# Fitting a nanobody to a DUF1275 protein

The surface this nanobody covers is mostly helical, with a few loop residues, and mixes polar side chains with tyrosines and small hydrophobic groups. It belongs to a DUF1275 domain-containing protein from leotiomyceta. Every structure and binding effect described here is computed, and none has been measured.

Target sequence: MRDESHLRNILLPHKCHLMASRLSHLGDAISLLIAGLYTVAGQAHFTDRLTPDLASNIETMTQNTYVAFGGLGMNYAPFKQFLGAFDLGAAILLWRRPTRRAGLLTAVIGFGGGLYGQISTGKDITQVAAFLGLALVGLLCSR

Starting nanobody: EVQLVESGGGVVQPGGSLRLSCVASRILFSLIAMAWYRQTPGNQRDWLATIASDGKAAYADSVKGRFTVSRDNAKNTVYLQMNSLRPEDTALYYCRDQNDGYWGQGTLVTVSS

Modelled complex:
Amino acid sequence: MRDESHLRNILLPHKCHLMASRLSHLGDAISLLIAGLYTVAGQAHFTDRLTPDLASNIETMTQNTYVAFGGLGMNYAPFKQFLGAFDLGAAILLWRRPTRRAGLLTAVIGFGGGLYGQISTGKDITQVAAFLGLALVGLLCSR
Amino acid sequence: EVQLVESGGGVVQPGGSLRLSCVASRILFSLIAMAWYRQTPGNQRDWLATIASDGKAAYADSVKGRFTVSRDNAKNTVYLQMNSLRPEDTALYYCRDQNDGYWGQGTLVTVSS
């Protein structure tokens, strides 16, 4: 009667549920790590009081990104503020569970843009490429 | 190790022009971004302009339209053309390797009548 379909329904959802649960936990862990990174980087666009060495490095990266993208037609000061708001916005999206997938997509865009900026300026791409890969894995795990 | 040598600084009258040069002792110069900064006494170094390896350039808001950065990859040299100079442009001018953060020793520009 319905016993074979019942067992299939029980077994298939259970295995899918266990796999989805482990992938979801991994996606959550990746999202929180990236949220922390974007929070620290985002505040460094606006102040050097908390992380002065990072703020100096972020300023250099911002100048290089500004060149690589033609400033998106902005003057430098608004462009810097835009990047800071982008980073903090991505962090907020990643921090909240309902918006994590959007946050991961935003992070892929941010790391992708950063990768292009570093290639254009000849800077070592290893760290940015690793974070882009991590964001992509997180995005896959959040499906 | 990277060595950067700026030159071309001097004394110029307001409204005048000056061209700075920076020669880099670096392999793969054609792959890196270079920048110009300036510093007045008691202040931090201010970013002026960055030029990417492909010749794209961007400028700080305070010098946009007056300063032009360029590069000659065959000579490992980056230039800063400064026009319509003002007394406020008086500073020590540095070039910088934007990839590795090396600085030159600086060249002094004085805008005074």

Residues are numbered sequentially along each chain, without an antibody numbering scheme. All substitutions are in the nanobody, whose binding loops are CDR1, CDR2 and CDR3.

At the start, the binder's framework residues W47, D61 and K64 meet the target around Y66, N75 and Y76. CDR2 covers target V67, CDR1 touches T121, and CDR3 hydrogen-bonds to T60, Q63, N64 and K123.

## 1. A52→T + K56→W + A57→M

What happens when three CDR2 side chains grow? Predicted affinity decreases sharply. All three original residues lie lightly against target V67, and the candidate has no reliable modelled pose. The added bulk may crowd that helix, but no single substitution can be blamed.

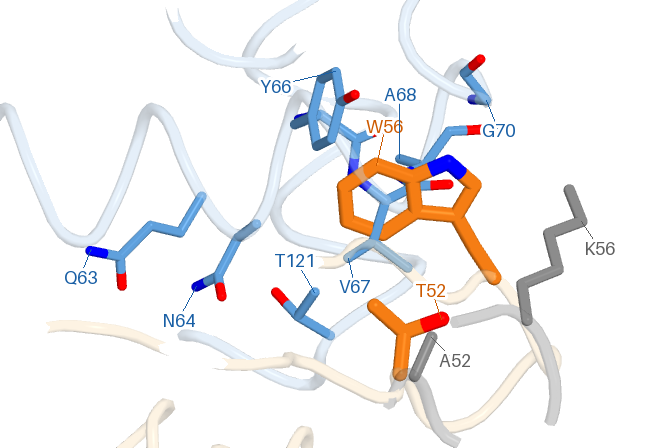
Binder K56→W and A52→T, overlaid on the earlier pose near target V67 and A68, with old side chains gray, new ones orange and target residues blue. Dashes in these pictures mark polar contacts in a single prediction; some don't hold up in repeat predictions, and the text doesn't count them.

## 2. A33→L + A52→W + N99→S

How does the binder fare with larger residues in CDR1 and CDR2 and a smaller one in CDR3? The combination is predicted to be very damaging. Binder A33 normally rests on target T121, joined backbone to backbone by a hydrogen bond, while N99 holds target K123. Leucine could disturb that close approach, though the new contacts cannot be placed with confidence.

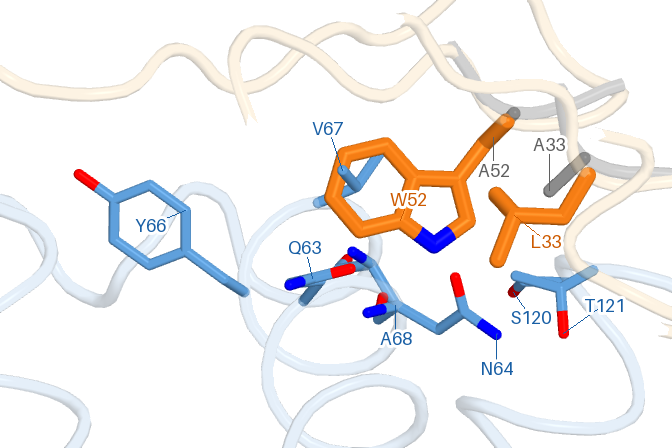
A52→W and A33→L, overlaid on the earlier pose near target V67, S120 and T121.

## 3. S53→L + A58→W

Do two larger hydrophobic residues suit CDR2? This candidate scores far below the starting design and yields no trustworthy pose. Binder S53 only grazes target S120, whereas A58 already sits against Y66 and V67. A space that fits a methyl group may have no room for tryptophan.

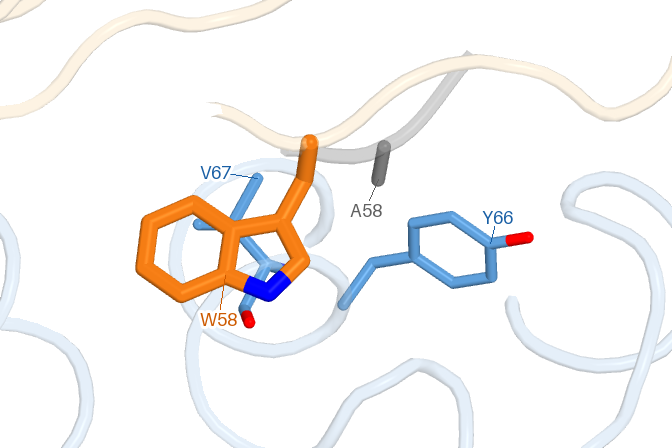
A58→W beside target Y66 and V67.

## 4. L31→Y + S53→T + K56→G

What follows from an aromatic ring in CDR1, a threonine in CDR2 and the removal of a lysine? Predicted binding is essentially unchanged, so the starting design stays. Binder Y31 and T53 remain peripheral, near target T121. G56 gives up the lysine's faint contacts with target A68 and Y116, which suggests they contribute little here. Elsewhere, binder Q98 gains a contact with target T60.

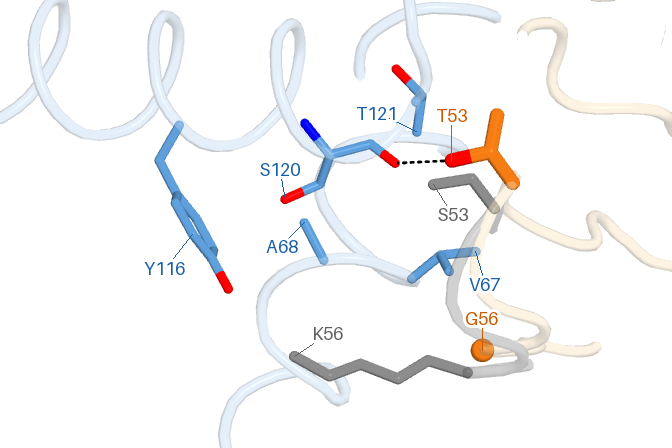
K56→G and S53→T near target V67, Y116 and S120.

## 5. L31→F + A33→G + Q98→F

How do two phenylalanines and a glycine affect the interface? They are expected to reduce affinity greatly, and the binder's placement becomes uncertain. Phenylalanine cannot reproduce the hydrogen bonds from binder Q98 to target Q63 and N64, while glycine removes the methyl group of A33, beside target T121. Either loss could matter.

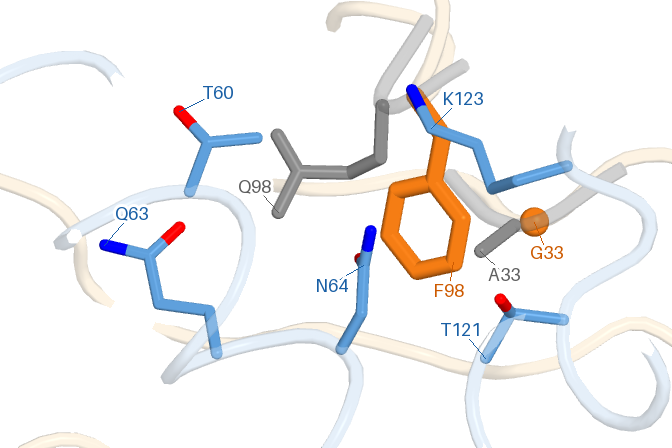
Q98→F and A33→G with target Q63, N64 and T121.

## 6. I32→F + A58→Y + N99→S

What if CDR1 and CDR2 each gain a ring while a CDR3 side chain shortens? Predicted binding is much reduced, with no dependable pose. Binder I32 has only a glancing contact with target T121. The other two substitutions revisit earlier suspects, putting bulk against target Y66 and V67 and removing the asparagine beside K123.

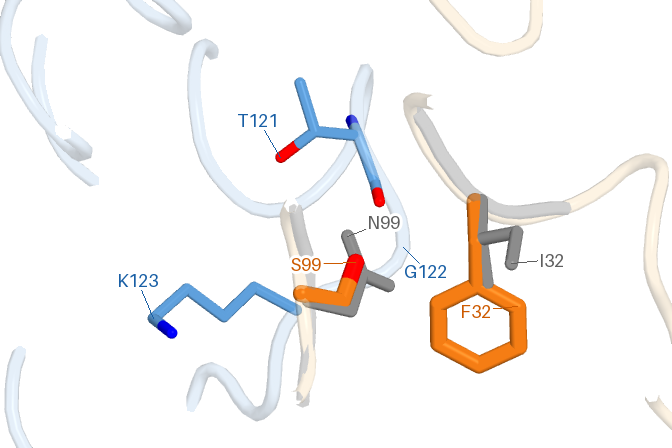
N99→S and I32→F, overlaid on the earlier pose near target T121, G122 and K123.

## 7. L31→W + T50→I

Does more hydrophobic surface in CDR1 and CDR2 make a difference? The pair is predicted to be tolerated, without any clear gain, and is not kept. Even tryptophan at binder position 31 merely skims target T121 and G122. I50 keeps the threonine's contact with target V67 and adds Q63 and N64, so broader contact need not raise predicted affinity.

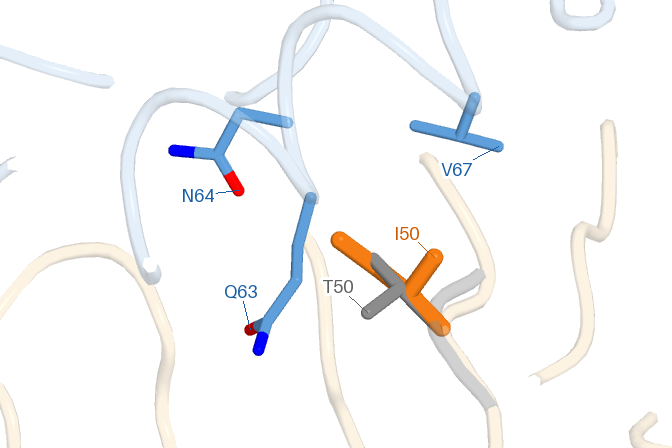
T50→I against target Q63, N64 and V67.

## 8. S53→Y + Q98→E + N99→L

How does a CDR2 tyrosine work alongside an acid and a leucine in CDR3? The candidate scores below the starting design, and its pose is unresolved. Glutamate has the reach of binder Q98 but lacks its amide hydrogen-bond donor, which may matter near target Q63 and N64. Leucine also removes the polar side chain beside target K123.

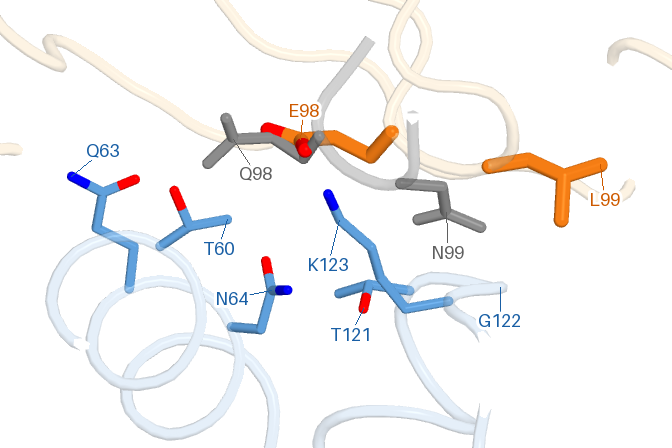
Q98→E and N99→L near target Q63, N64 and K123.

## 9. K56→Y + A58→T + N99→H

What do three side chains with hydrogen-bonding groups bring? Predicted affinity decreases steeply, leaving no credible pose to inspect. Threonine is a modest enlargement of binder A58, but its branch may still crowd target Y66 and V67. Because K56 and N99 change too, this remains a suspicion.

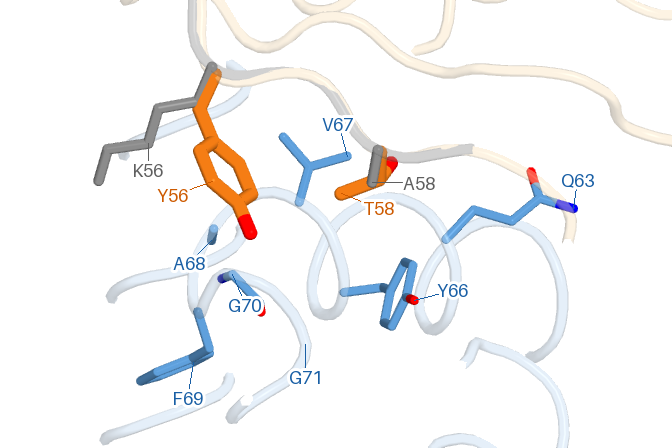
K56→Y and A58→T, overlaid on the earlier pose near target Y66, V67 and A68.

## 10. T50→D + Y59→L

What is the effect of adding an acid and removing a ring in CDR2? The pair is predicted to be severely damaging, and no convincing complex emerges. Binder Y59 only brushes target Y66 and Y76, while T50 lies against V67. As isoleucine is tolerated at position 50, the cost may come from burying a charge beside that valine.

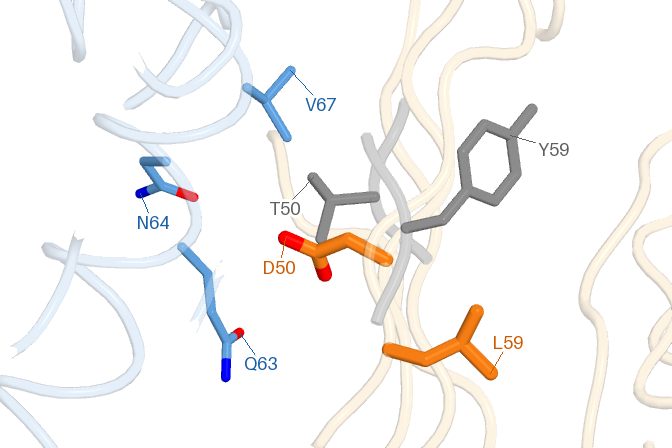
T50→D and Y59→L, with target Q63, N64 and V67 drawn.

## 11. I32→E + M34→V + Q98→L

How does the binder respond to two CDR1 substitutions and a CDR3 leucine? This candidate scores well below the starting design, with its position on the target in doubt. Binder I32 contributes little contact and M34 nothing consistent, though either may support the loop. Leucine removes Q98's side-chain hydrogen bonds to target Q63 and N64.

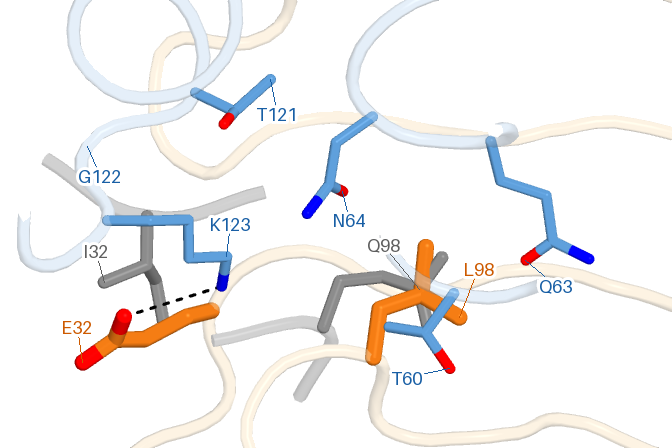
Q98→L and I32→E near target Q63, N64 and T121.

## 12. S53→R + Y59→G

What happens when CDR2 gains an arginine and loses a tyrosine? Predicted binding is improved, and this becomes the best design so far. Where serine only grazes target S120, binder R53 hydrogen-bonds to the backbone of I119. A long, flexible donor plausibly suits an exposed carbonyl at a helix end. G59 remains marginal to the interface, and binder W47 loses contact with target Y66. The new bond is a likely contributor, though the substitutions are not tested separately.

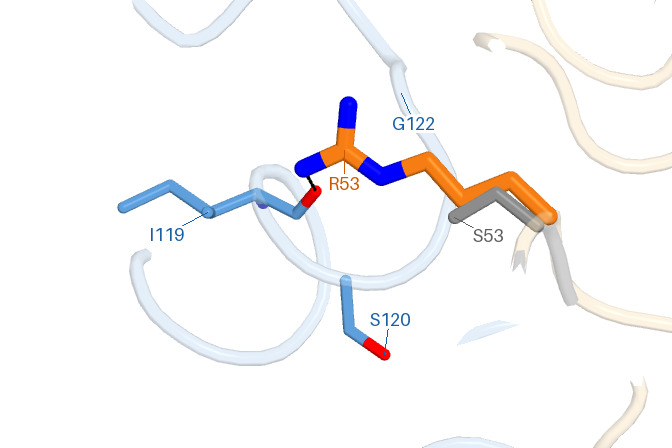
S53→R beside target I119, S120 and G122.

## 13. S30→K + A52→H + Q98→D

What comes of adding a lysine, a histidine and an aspartate, one per loop? Together they are expected to enhance affinity, and all three carry forward.

Unlike the loosely placed alanine, binder H52 nestles against target N64, V67 and A68 and hydrogen-bonds to N64. Its compact polar ring may offer a fit that threonine and tryptophan lack. D98 trades the glutamine's bond to target Q63 for one to N64, touches T60 and bonds to K123 through its backbone. Being shorter than glutamate, it may place its charge better. Binder K30 stays clear of the target.

Binder I32 also settles against target T121, while the hydrogen bonds from binder A33, R53 and R96 disappear.

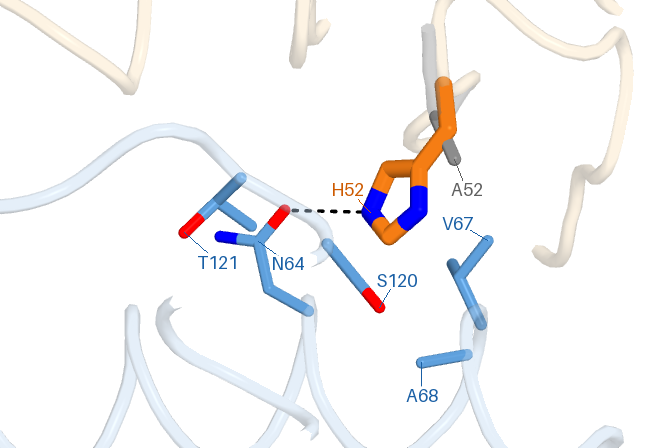
A52→H among target N64, V67, A68, S120 and T121.

## 14. H52→S + A58→W + N99→L

What if CDR2 shrinks at one position and grows at another, while CDR3 gains a leucine? Predicted affinity falls far below that of the best design so far, and no pose is reliable. Serine gives up the histidine's fit against target N64, V67 and A68, and tryptophan again threatens to crowd Y66. Binder N99 has only faint contacts beforehand, so its role here is unclear.

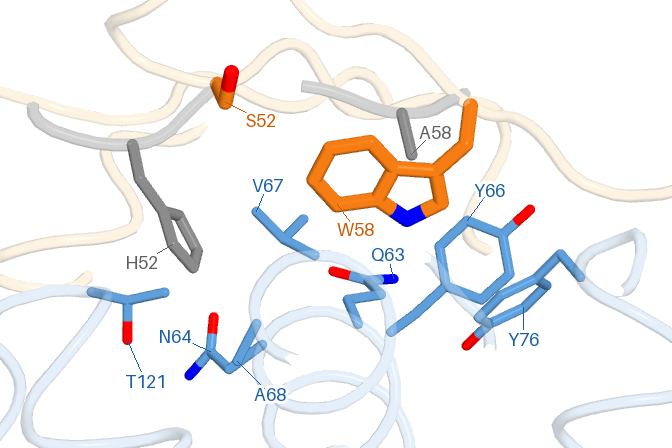
A58→W and H52→S near target N64, Y66 and V67.

## 15. L28→D + R96→K + D100→N

How does a CDR1 acid combine with two conservative CDR3 substitutions? The set is predicted to be advantageous and is kept. None of the new residues consistently touches the target, and binder position 96 loses its slight contact with target T60, so direct contacts do not explain the gain. The loops may settle differently: binder H52 now bonds to target S120 and touches T121, and R53 regains its bond to I119, although binder I32 loosens from T121.

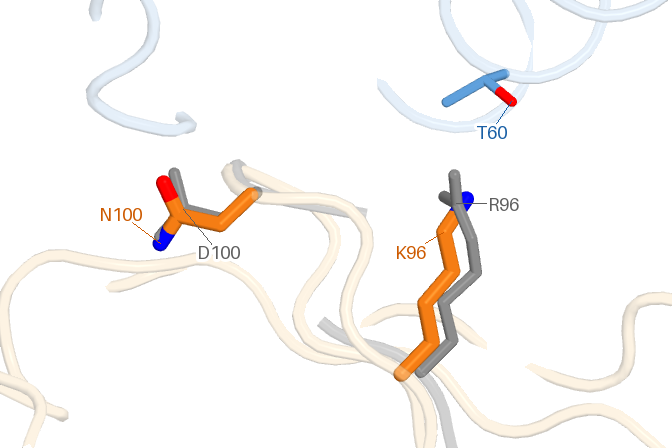
R96→K and D100→N, with target T60 drawn.

## What this target wants from a binder

The best design overall combines the substitutions of candidates 12, 13 and 15. Its modelled interface is confident, and its predicted binding is far better than the starting design's.

Final nanobody: EVQLVESGGGVVQPGGSLRLSCVASRIDFKLIAMAWYRQTPGNQRDWLATIHRDGKAAGADSVKGRFTVSRDNAKNTVYLQMNSLRPEDTALYYCKDDNNGYWGQGTLVTVSS

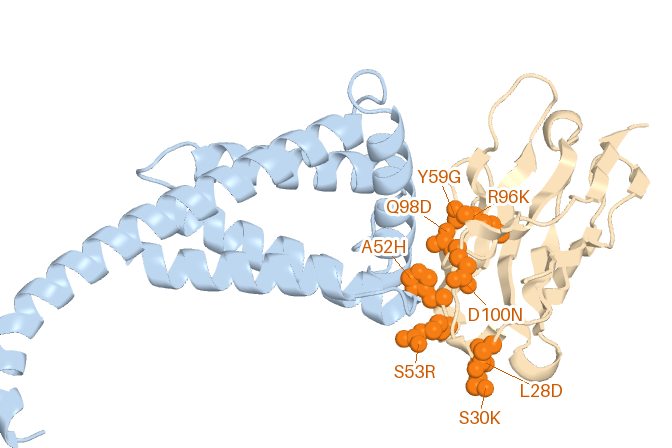
The final complex, with the target pale blue, the binder pale orange and side chains that differ from the start as orange spheres.

The predictions favor polar residues that span the target's two contact regions. Binder H52 hydrogen-bonds to target N64 and S120 while covering V67 and A68. D98 bonds to target N64 and forms a salt bridge with K123. A long donor, R53, reaches the backbone of target I119, and binder N99 bonds to that of T121.

The favored design also keeps its framework contacts: binder W47 against target Q63 and Y76, D61 bonded to the backbone of Y76 and A77, and binder K64 bonded to target N75. Binder K56 bonds to target Y116, although glycine is tolerated there in an earlier design.

Close contacts appear to suit alanine at binder positions 33 and 58, against target T121 and Y66 respectively, and an uncharged residue at 50, against V67. The predictions argue against enlarging A58, replacing N99, or placing aromatics at 56 or hydrophobic residues at 98. Each of these appears only alongside other substitutions, so the warnings are patterns whose individual causes remain untested.